Nanobody design against a YgiT-type zinc finger protein

The target was a YgiT-type zinc finger protein from the Rhizobium/Agrobacterium group, and the sequence used may be one domain of it.

Target sequence: MDLTDKAESKCVVVDCGICGSPGAMESIETDNFTYGSGDDSVVLSVLVPVVSCSVCEEAYTGEAAEIIRDAAVRQHLASL

Starting nanobody sequence: QVQLVESGGGLVRTGGSLRLSCAASGSDSSILLVKWYRQAPGLQREWIATIIIDGYTEYASSVEGRFTGSRENEETVYLYLNNLEPEDTAVYYCEVLILGTNRYYWGQGTQVTVSS

This is the structural model for those sequences.
Amino acid sequence: MDLTDKAESKCVVVDCGICGSPGAMESIETDNFTYGSGDDSVVLSVLVPVVSCSVCEEAYTGEAAEIIRDAAVRQHLASL
Amino acid sequence: QVQLVESGGGLVRTGGSLRLSCAASGSDSSILLVKWYRQAPGLQREWIATIIIDGYTEYASSVEGRFTGSRENEETVYLYLNNLEPEDTAVYYCEVLILGTNRYYWGQGTQVTVSS
């Protein structure tokens, strides 16, 4: 039985943006993404809200995740 | 159901400090990001800081080095205002994105007044 006393276990019920199901779950998850190309690329790690739907079996991120990823890129560029 | 309250403003002398608070209330509120703005009389609202859930912060050049944002917990974010100057006098607002919502919330604002 999973415990809900950790930050990564917090989730909220939302409507699925793909199929409309009222029982999708939005939670904070780690997202690793590559910035740049070729030998100069880097992997950046962020915490973003992810919606997971058990009805249509899709998982997706939205505008909030894009904002957070963009901030991580700016932070990376400023550190160079 | 979700309410957002800014607090911590007040009257302070030049060189003084204040701590502003942006707090979300309501069951299971979890702040994803906070944008701080301020508006002085007769001027346009000015973005000053962004604090994101993972601890990343950004500042406008007018306040960088003097203001520091930090996340206290899932429902509360602070903005520390140091070395205040009369030009920092304004109403300070937070705009907040909360997990599970599809919109931003704004507070009522908190007045900061810096005297010489």

The site combined a helical face (E63, A64, I67, I68, A71, R74, Q75), neighboring strands (V12, V14, E26, I28, V46 to P49) and a loop (A7 to K10). Numbering was sequential along each chain, without an antibody scheme. All structures, gains and losses described here were computational estimates, not measurements. Each candidate was made from and compared with the working design, the best so far, and every replacement was in the nanobody.

Candidate 1. Two CDR3 residues changed: L to E at position 99 and G to E at position 100. L99 had rested against target V12, E26 and I28, and the G100 backbone had hydrogen-bonded to target E26. The pair was computed to be strongly unfavorable, and no reliable binding arrangement emerged. Two new acids beside target E26 probably meant repulsion as well as lost hydrophobic contact.

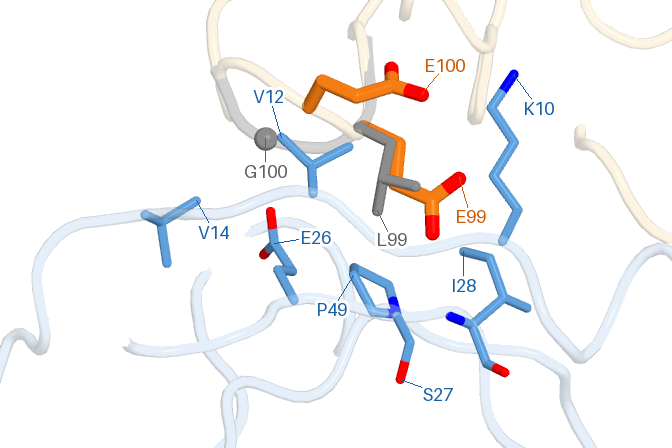
L to E at 99 and G to E at 100, overlaid on the earlier pose near target V12, E26 and I28, with old side chains gray, new ones orange and target residues blue. Dashes in these pictures mark polar contacts in a single prediction; some don't hold up in repeat predictions, and the text doesn't count them.

Candidate 2. The replacements were Y to L at position 56 in CDR2 and L to I at position 97 in CDR3. Y56 had lain against target A71 and Q75, and L97 against target A64. The computed effect was strongly unfavorable, with the nanobody's placement uncertain. Both new residues were hydrophobic, so shape may have mattered: leucine lacks the flat ring, and isoleucine branches nearer the backbone.

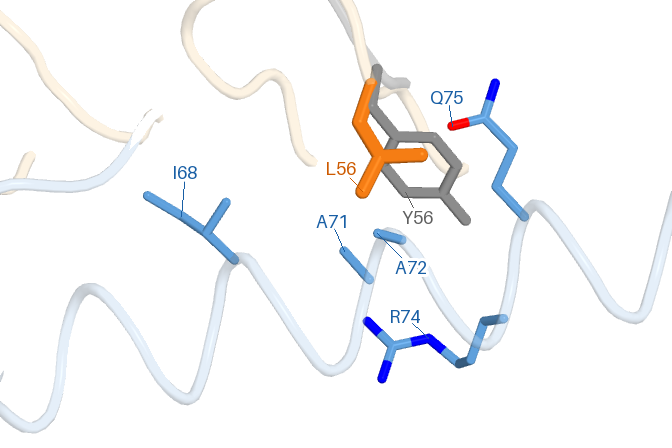
Y to L at 56, overlaid on the earlier pose near target A71, R74 and Q75.

Candidate 3. This combined D to T at position 28 and L to Y at position 33, both in CDR1, with G to R at position 100. The old residues had supplied, respectively, a backbone hydrogen bond to target K10, contact with target I67 and a backbone hydrogen bond to target E26. It was computed to be unfavorable and gave no dependable pose. Arginine might have paired with target E26, but any such benefit did not rescue the set.

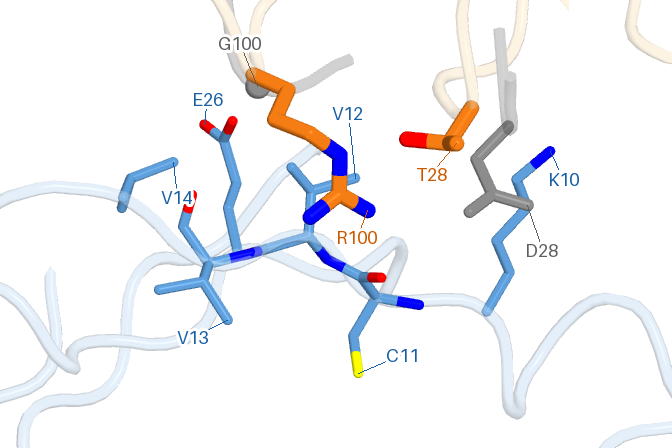
G to R at 100 and D to T at 28, overlaid on the earlier pose near target K10, V12 and E26.

Candidate 4. The changes were S to Q at position 29 in CDR1, E to Q at position 58 in CDR2 and G to M at position 100. S29 and G100 had made backbone hydrogen bonds to target K10 and E26, respectively, and E58 a salt bridge to target R74. The calculation came out unfavorable, leaving the interface unresolved. Neutral glutamine cannot form a salt bridge, which was one plausible cost.

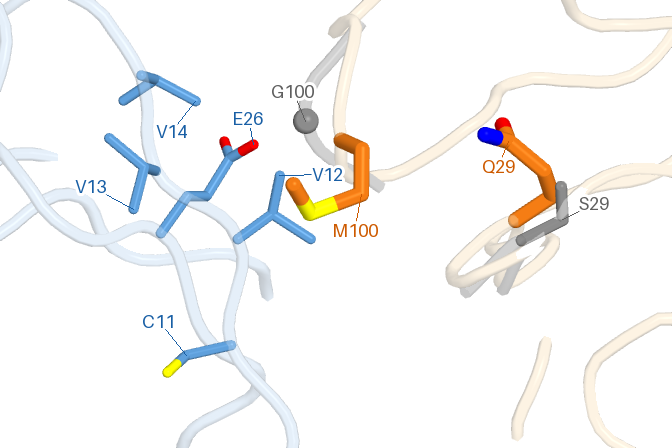
G to M at 100 and S to Q at 29, overlaid on the earlier pose near target V12, V14 and E26.

Candidate 5. L to V at position 33 came with Y to H at position 56 and G to V at position 100. The originals had met target I67, target A71 and Q75, and target E26, in that order. Together they were computed to be unfavorable, and the complex could not be modelled with confidence. Smaller side chains may have covered the helix less well, while valine may have restricted the CDR3 backbone.

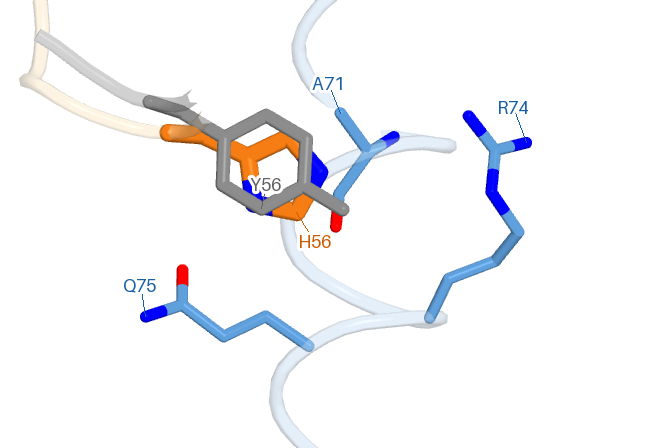
Y to H at 56, with target A71, R74 and Q75.

Candidate 6. Both replacements fell in CDR2: Y to Q at position 56 and E to G at position 58. These residues had engaged target A71, Q75 and R74. A strongly unfavorable effect was computed, with no settled docking. Removing the ring and the charge together probably weakened the hold on this part of the helix.

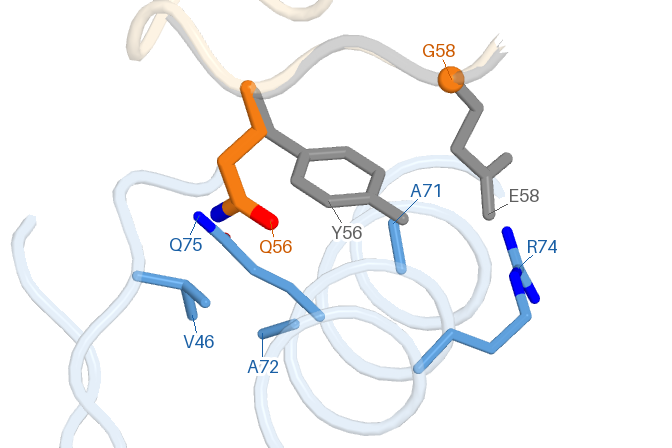
Y to Q at 56 and E to G at 58, overlaid on the earlier pose near target A71, R74 and Q75.

Candidate 7. This carried V to M at position 34 in CDR1, I to N at position 53 in CDR2 and E to D at position 58. V34 had made no consistent target contact, I53 had leaned on target I28, and E58 had paired with target R74. The set was computed to be strongly unfavorable and yielded no trustworthy interface. Polar asparagine may have suited the hydrophobic contact poorly, and the shorter acid may not have reached the arginine.

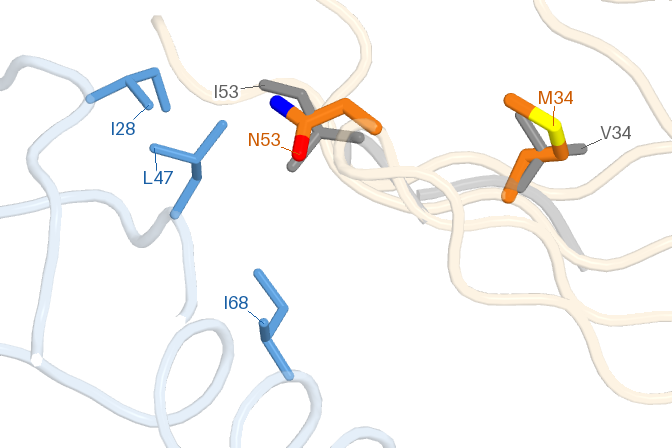
I to N at 53 and V to M at 34, overlaid on the earlier pose near target I28, L47 and I68.

Candidate 8. The replacements were Y to N at position 56, L to F at position 97 and G to F at position 100. Y56 had covered target A71 and Q75, L97 had touched target A64, and G100 had bonded to target E26. The computed result was strongly unfavorable. With the pose undetermined, no single replacement could be blamed, although the set again gave up both Y56 and G100.

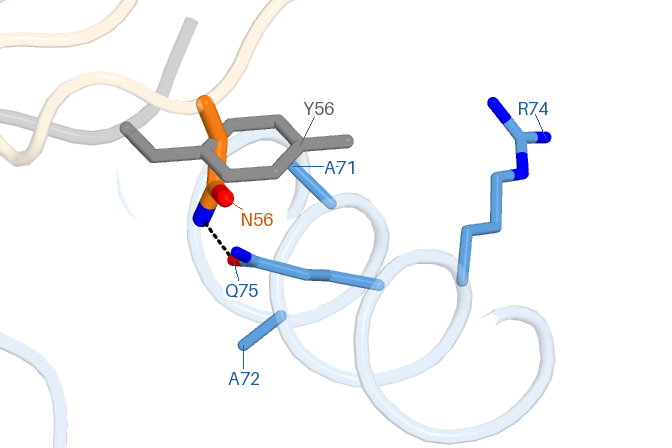
Y to N at 56, with target A71, R74 and Q75.

Candidate 9. D to Y at position 28 accompanied G to D at position 100, altering residues whose backbones had bonded to target K10 and E26, respectively. This was computed to be strongly unfavorable, and no convincing complex formed. An aspartate near target E26 could have brought repulsion and cost the loop glycine's flexibility.

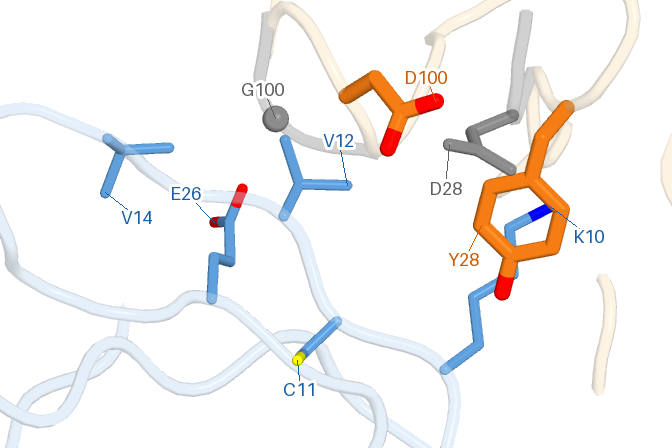
G to D at 100 and D to Y at 28, overlaid on the earlier pose near target K10, V12 and E26.

Candidate 10. Two acids were exchanged: D to N at position 28 and E to Y at position 58. D28 had bonded through its backbone to target K10, and E58 through its charge to target R74. The estimate was strongly unfavorable, with the binding mode unclear. Since asparagine could in principle keep a backbone bond, loss of the salt bridge seemed the likelier cause.

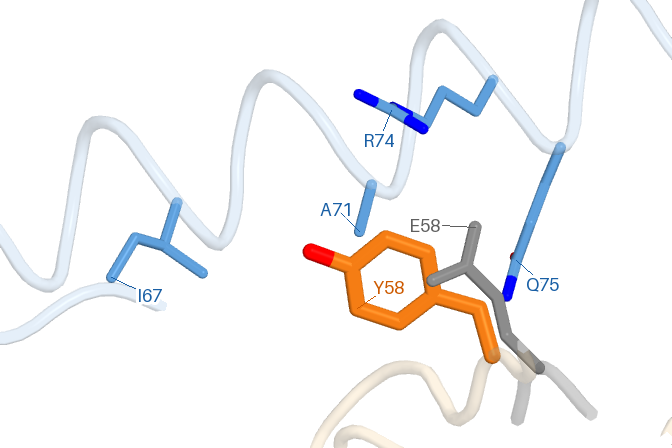
E to Y at 58, with target A71, R74 and Q75.

Candidate 11. CDR2 received I to F at position 52 and D to N at position 54. I52 had sat against target I68, while D54 had only grazed target V46 and L47. The pair was computed to be favorable and became the working design. F52 now contacted target A71, and N54 hydrogen-bonded to target Q75. A neutral amide can donate hydrogen bonds and is easier to bury than an acid, which may have helped, though the two contributions were not separated.

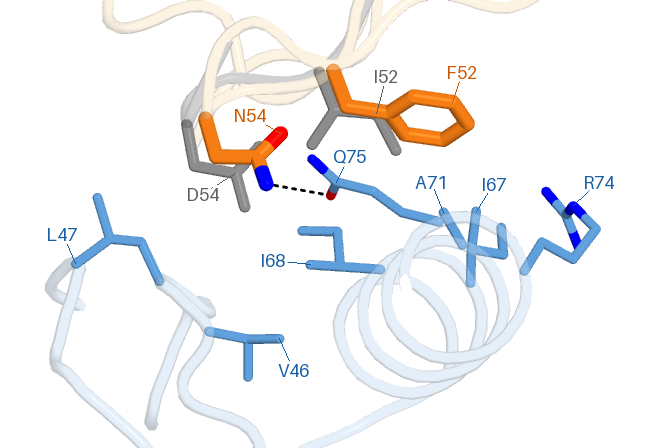
I to F at 52 and D to N at 54, with target V46, L47, I68, A71 and Q75.

Candidate 12. The changes were L to F at position 32 in CDR1 and L to Q at position 99. Both leucines had touched target I28 and P49, and L99 had also reached target V12 and E26. The effect was computed to be strongly unfavorable, and the pose became unreliable. Added bulk and added polarity may each have disturbed this shared hydrophobic patch.

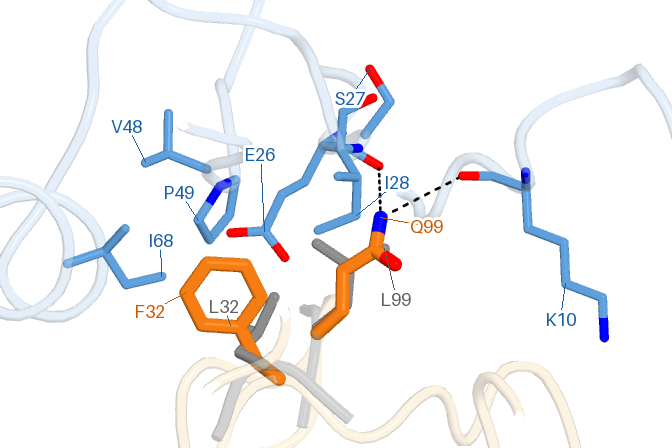
L to Q at 99 and L to F at 32, overlaid on the earlier pose near target E26, I28 and P49.

Candidate 13. L to I at position 32 was paired with G to Q at position 100. L32 had nestled against target I28 and P49, and G100 had held the backbone bond to target E26. Computation rated the pair strongly unfavorable and could not place the nanobody securely. Either the altered branching or a side chain in place of glycine could have spoiled the fit.

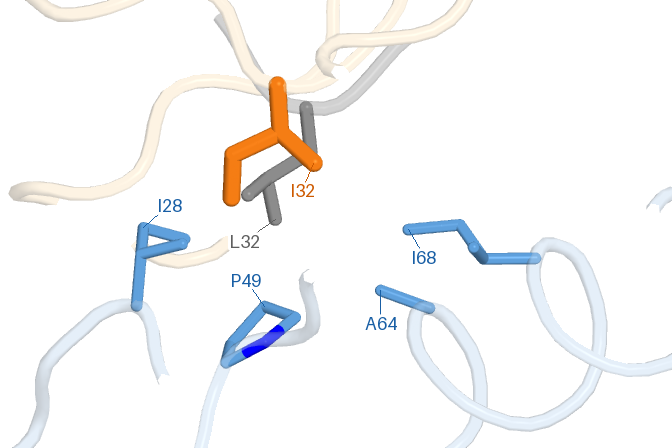
L to I at 32, with target I28 and P49.

Candidate 14. This joined D to E at position 28 with two CDR3 replacements, L to I at position 99 and Y to W at position 104. D28 had only brushed target K10 and V12, as Y104 had target I67, whereas L99 had lain across target V12, E26, I28 and P49. Though chemically conservative, the set was computed to be strongly unfavorable, with no credible pose. Reshaping the well-engaged L99 was a possible cause.

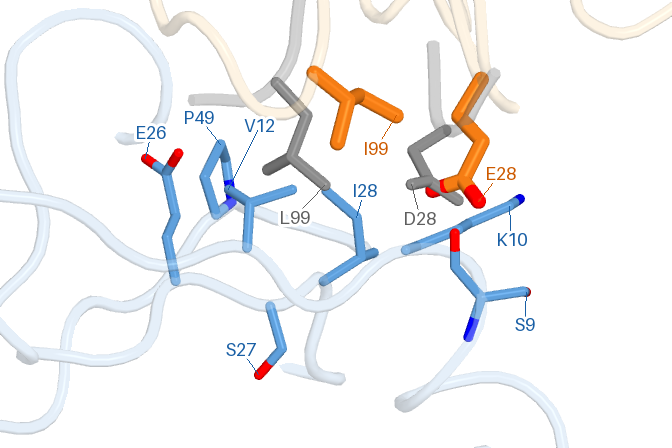
L to I at 99 and D to E at 28, with target K10, V12, E26 and I28.

Candidate 15. The replacements were F to Y at position 52 and G to D at position 100, whose old residues had contacted target A71 and E26, respectively. The computed outcome was unfavorable. Y52 kept the contact with target A71 and added a hydrogen bond to target R74, but D100 lost the backbone bond and only skimmed target V12. The CDR3 loss probably outweighed any gain at the helix.

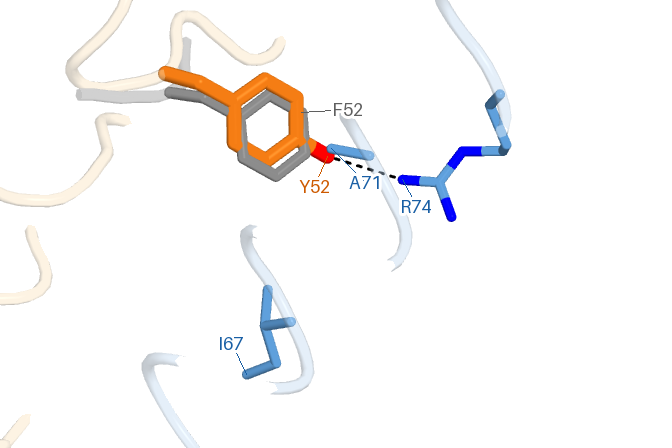
F to Y at 52, with target I67, A71 and R74.

Candidate 16. This combined D to W at position 28, L to I at position 33 and F to D at position 52. D28 had been in faint contact with target K10 and V12, L33 likewise with target I67, and F52 had rested on target A71. The set was computed to be favorable and was carried forward. I33 settled against target I67 and I68, while W28 made no consistent contact and D52 only brushed target I68 and A71. Binder N54 gained contact with target V46 and L47, including a hydrogen bond to the L47 backbone, and binder E75 lost a salt bridge to target K10. Closer seating on the helix and strand may have explained the gain, but no replacement was isolated.

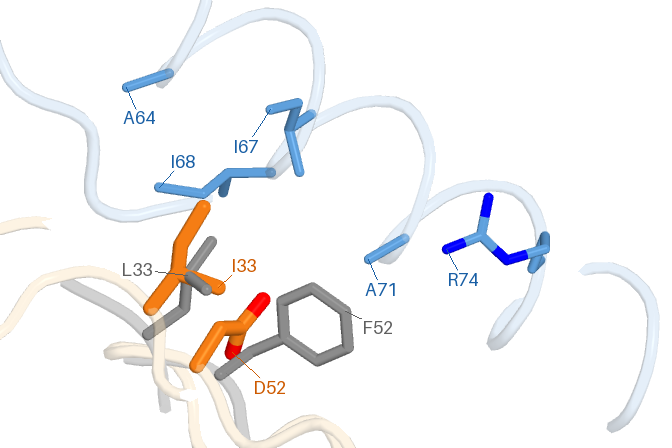
L to I at 33 and F to D at 52, with target I67, I68 and A71.

Candidate 17. CDR3 took L to F at position 97 and Y to F at position 104. L97 had touched target A64, and Y104 had scarcely reached target I67. A favorable effect was computed, making this the working design. F97 spanned target E63 and A64, and F104 lay against target I67. Binder I33 gained target A64, binder D52 and I53 gained target I68, and binder L99 lost target I28. The nonpolar rings probably covered the helix more fully. F97 had also appeared in candidate 8, whose result may therefore have reflected its other replacements or the earlier background.

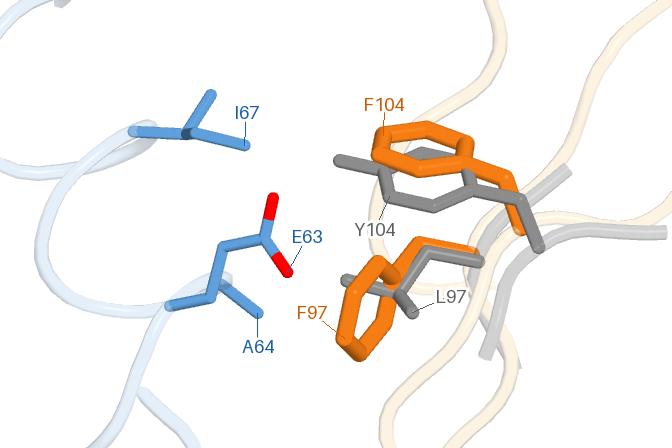
L to F at 97 and Y to F at 104, with target E63, A64 and I67.

Candidate 18. W to E at position 28 came with G to H at position 100. W28 had made only glancing contact with target K10, and G100 had kept its backbone bond to target E26. The pair was computed to be unfavorable. E28 merely grazed target K10 and V12, and H100 rested on target V12 without the backbone bond. Binder N102 gained a hydrogen bond to target E26, but binder I53 lost target I68 and binder E74 lost its side-on contact with target E8. The new contacts apparently did not offset these losses.

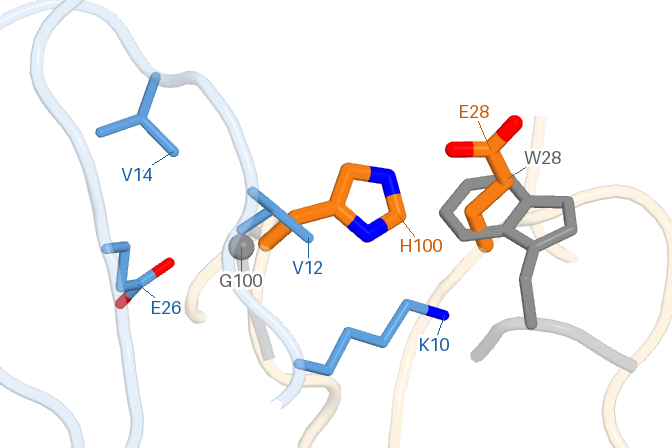
G to H at 100 and W to E at 28, with target K10, V12 and E26.

Candidate 19. The replacements were N to D at position 54 and L to E at position 99. N54 had fitted against target V46 and L47 and bonded to the L47 backbone, while L99 had contacted target K10, V12 and E26. The result was computed to be strongly unfavorable, with no dependable arrangement of the complex. Both acids entered partly hydrophobic surroundings, and the glutamate may also have been repelled by target E26.

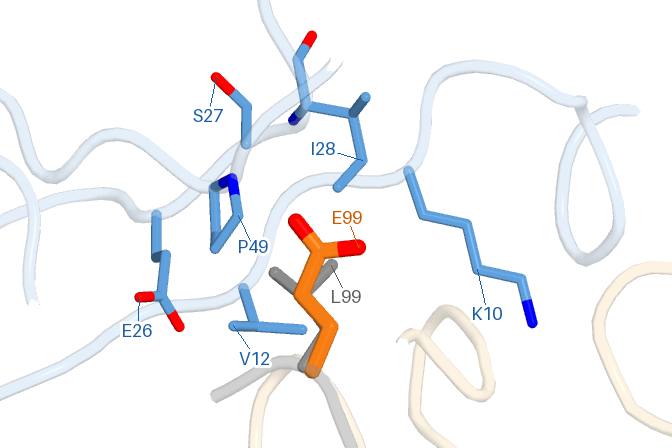
L to E at 99, overlaid on the earlier pose near target K10, V12 and E26.

Candidate 17 was the best overall, computed to be far more favorable than the start and with a confidently predicted interface. It differed from the starting nanobody at W28, I33, D52, N54, F97 and F104.

Final sequence: QVQLVESGGGLVRTGGSLRLSCAASGSWSSILIVKWYRQAPGLQREWIATIDINGYTEYASSVEGRFTGSRENEETVYLYLNNLEPEDTAVYYCEVFILGTNRFYWGQGTQVTVSS

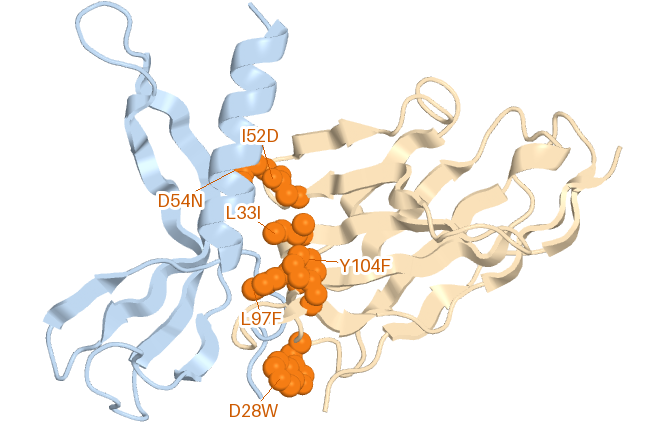
The final complex, with the target pale blue, the nanobody pale orange and side chains differing from the start as orange spheres.

The predictions favored hydrophobic coverage of the target helix, with binder I33, F97 and F104 over target A64 and I67, and binder I53 bridging target I28, L47 and I68. Further along, they favored an aromatic Y56 against target A71 and Q75, hydrogen-bonded to target R74, and a glutamate at binder position 58 to pair with that arginine. On the strands, they favored leucines at binder positions 32 and 99, a neutral amide at 54 for the target L47 backbone, and glycine at 100 for the backbone bond to target E26. In the final model, binder framework residues E74 and E75 both formed salt bridges with target K10. Binder positions 28 and 52 showed no clear side-chain requirement.

Because replacements always came in groups, these preferences remained inferences. The predictions argued against placing acids near target E26, removing or shortening the acid facing target R74, giving up the Y56 ring, and reshaping or adding polarity to binder L32 and L99. Most consistently, they favored leaving binder position 100 without a side chain.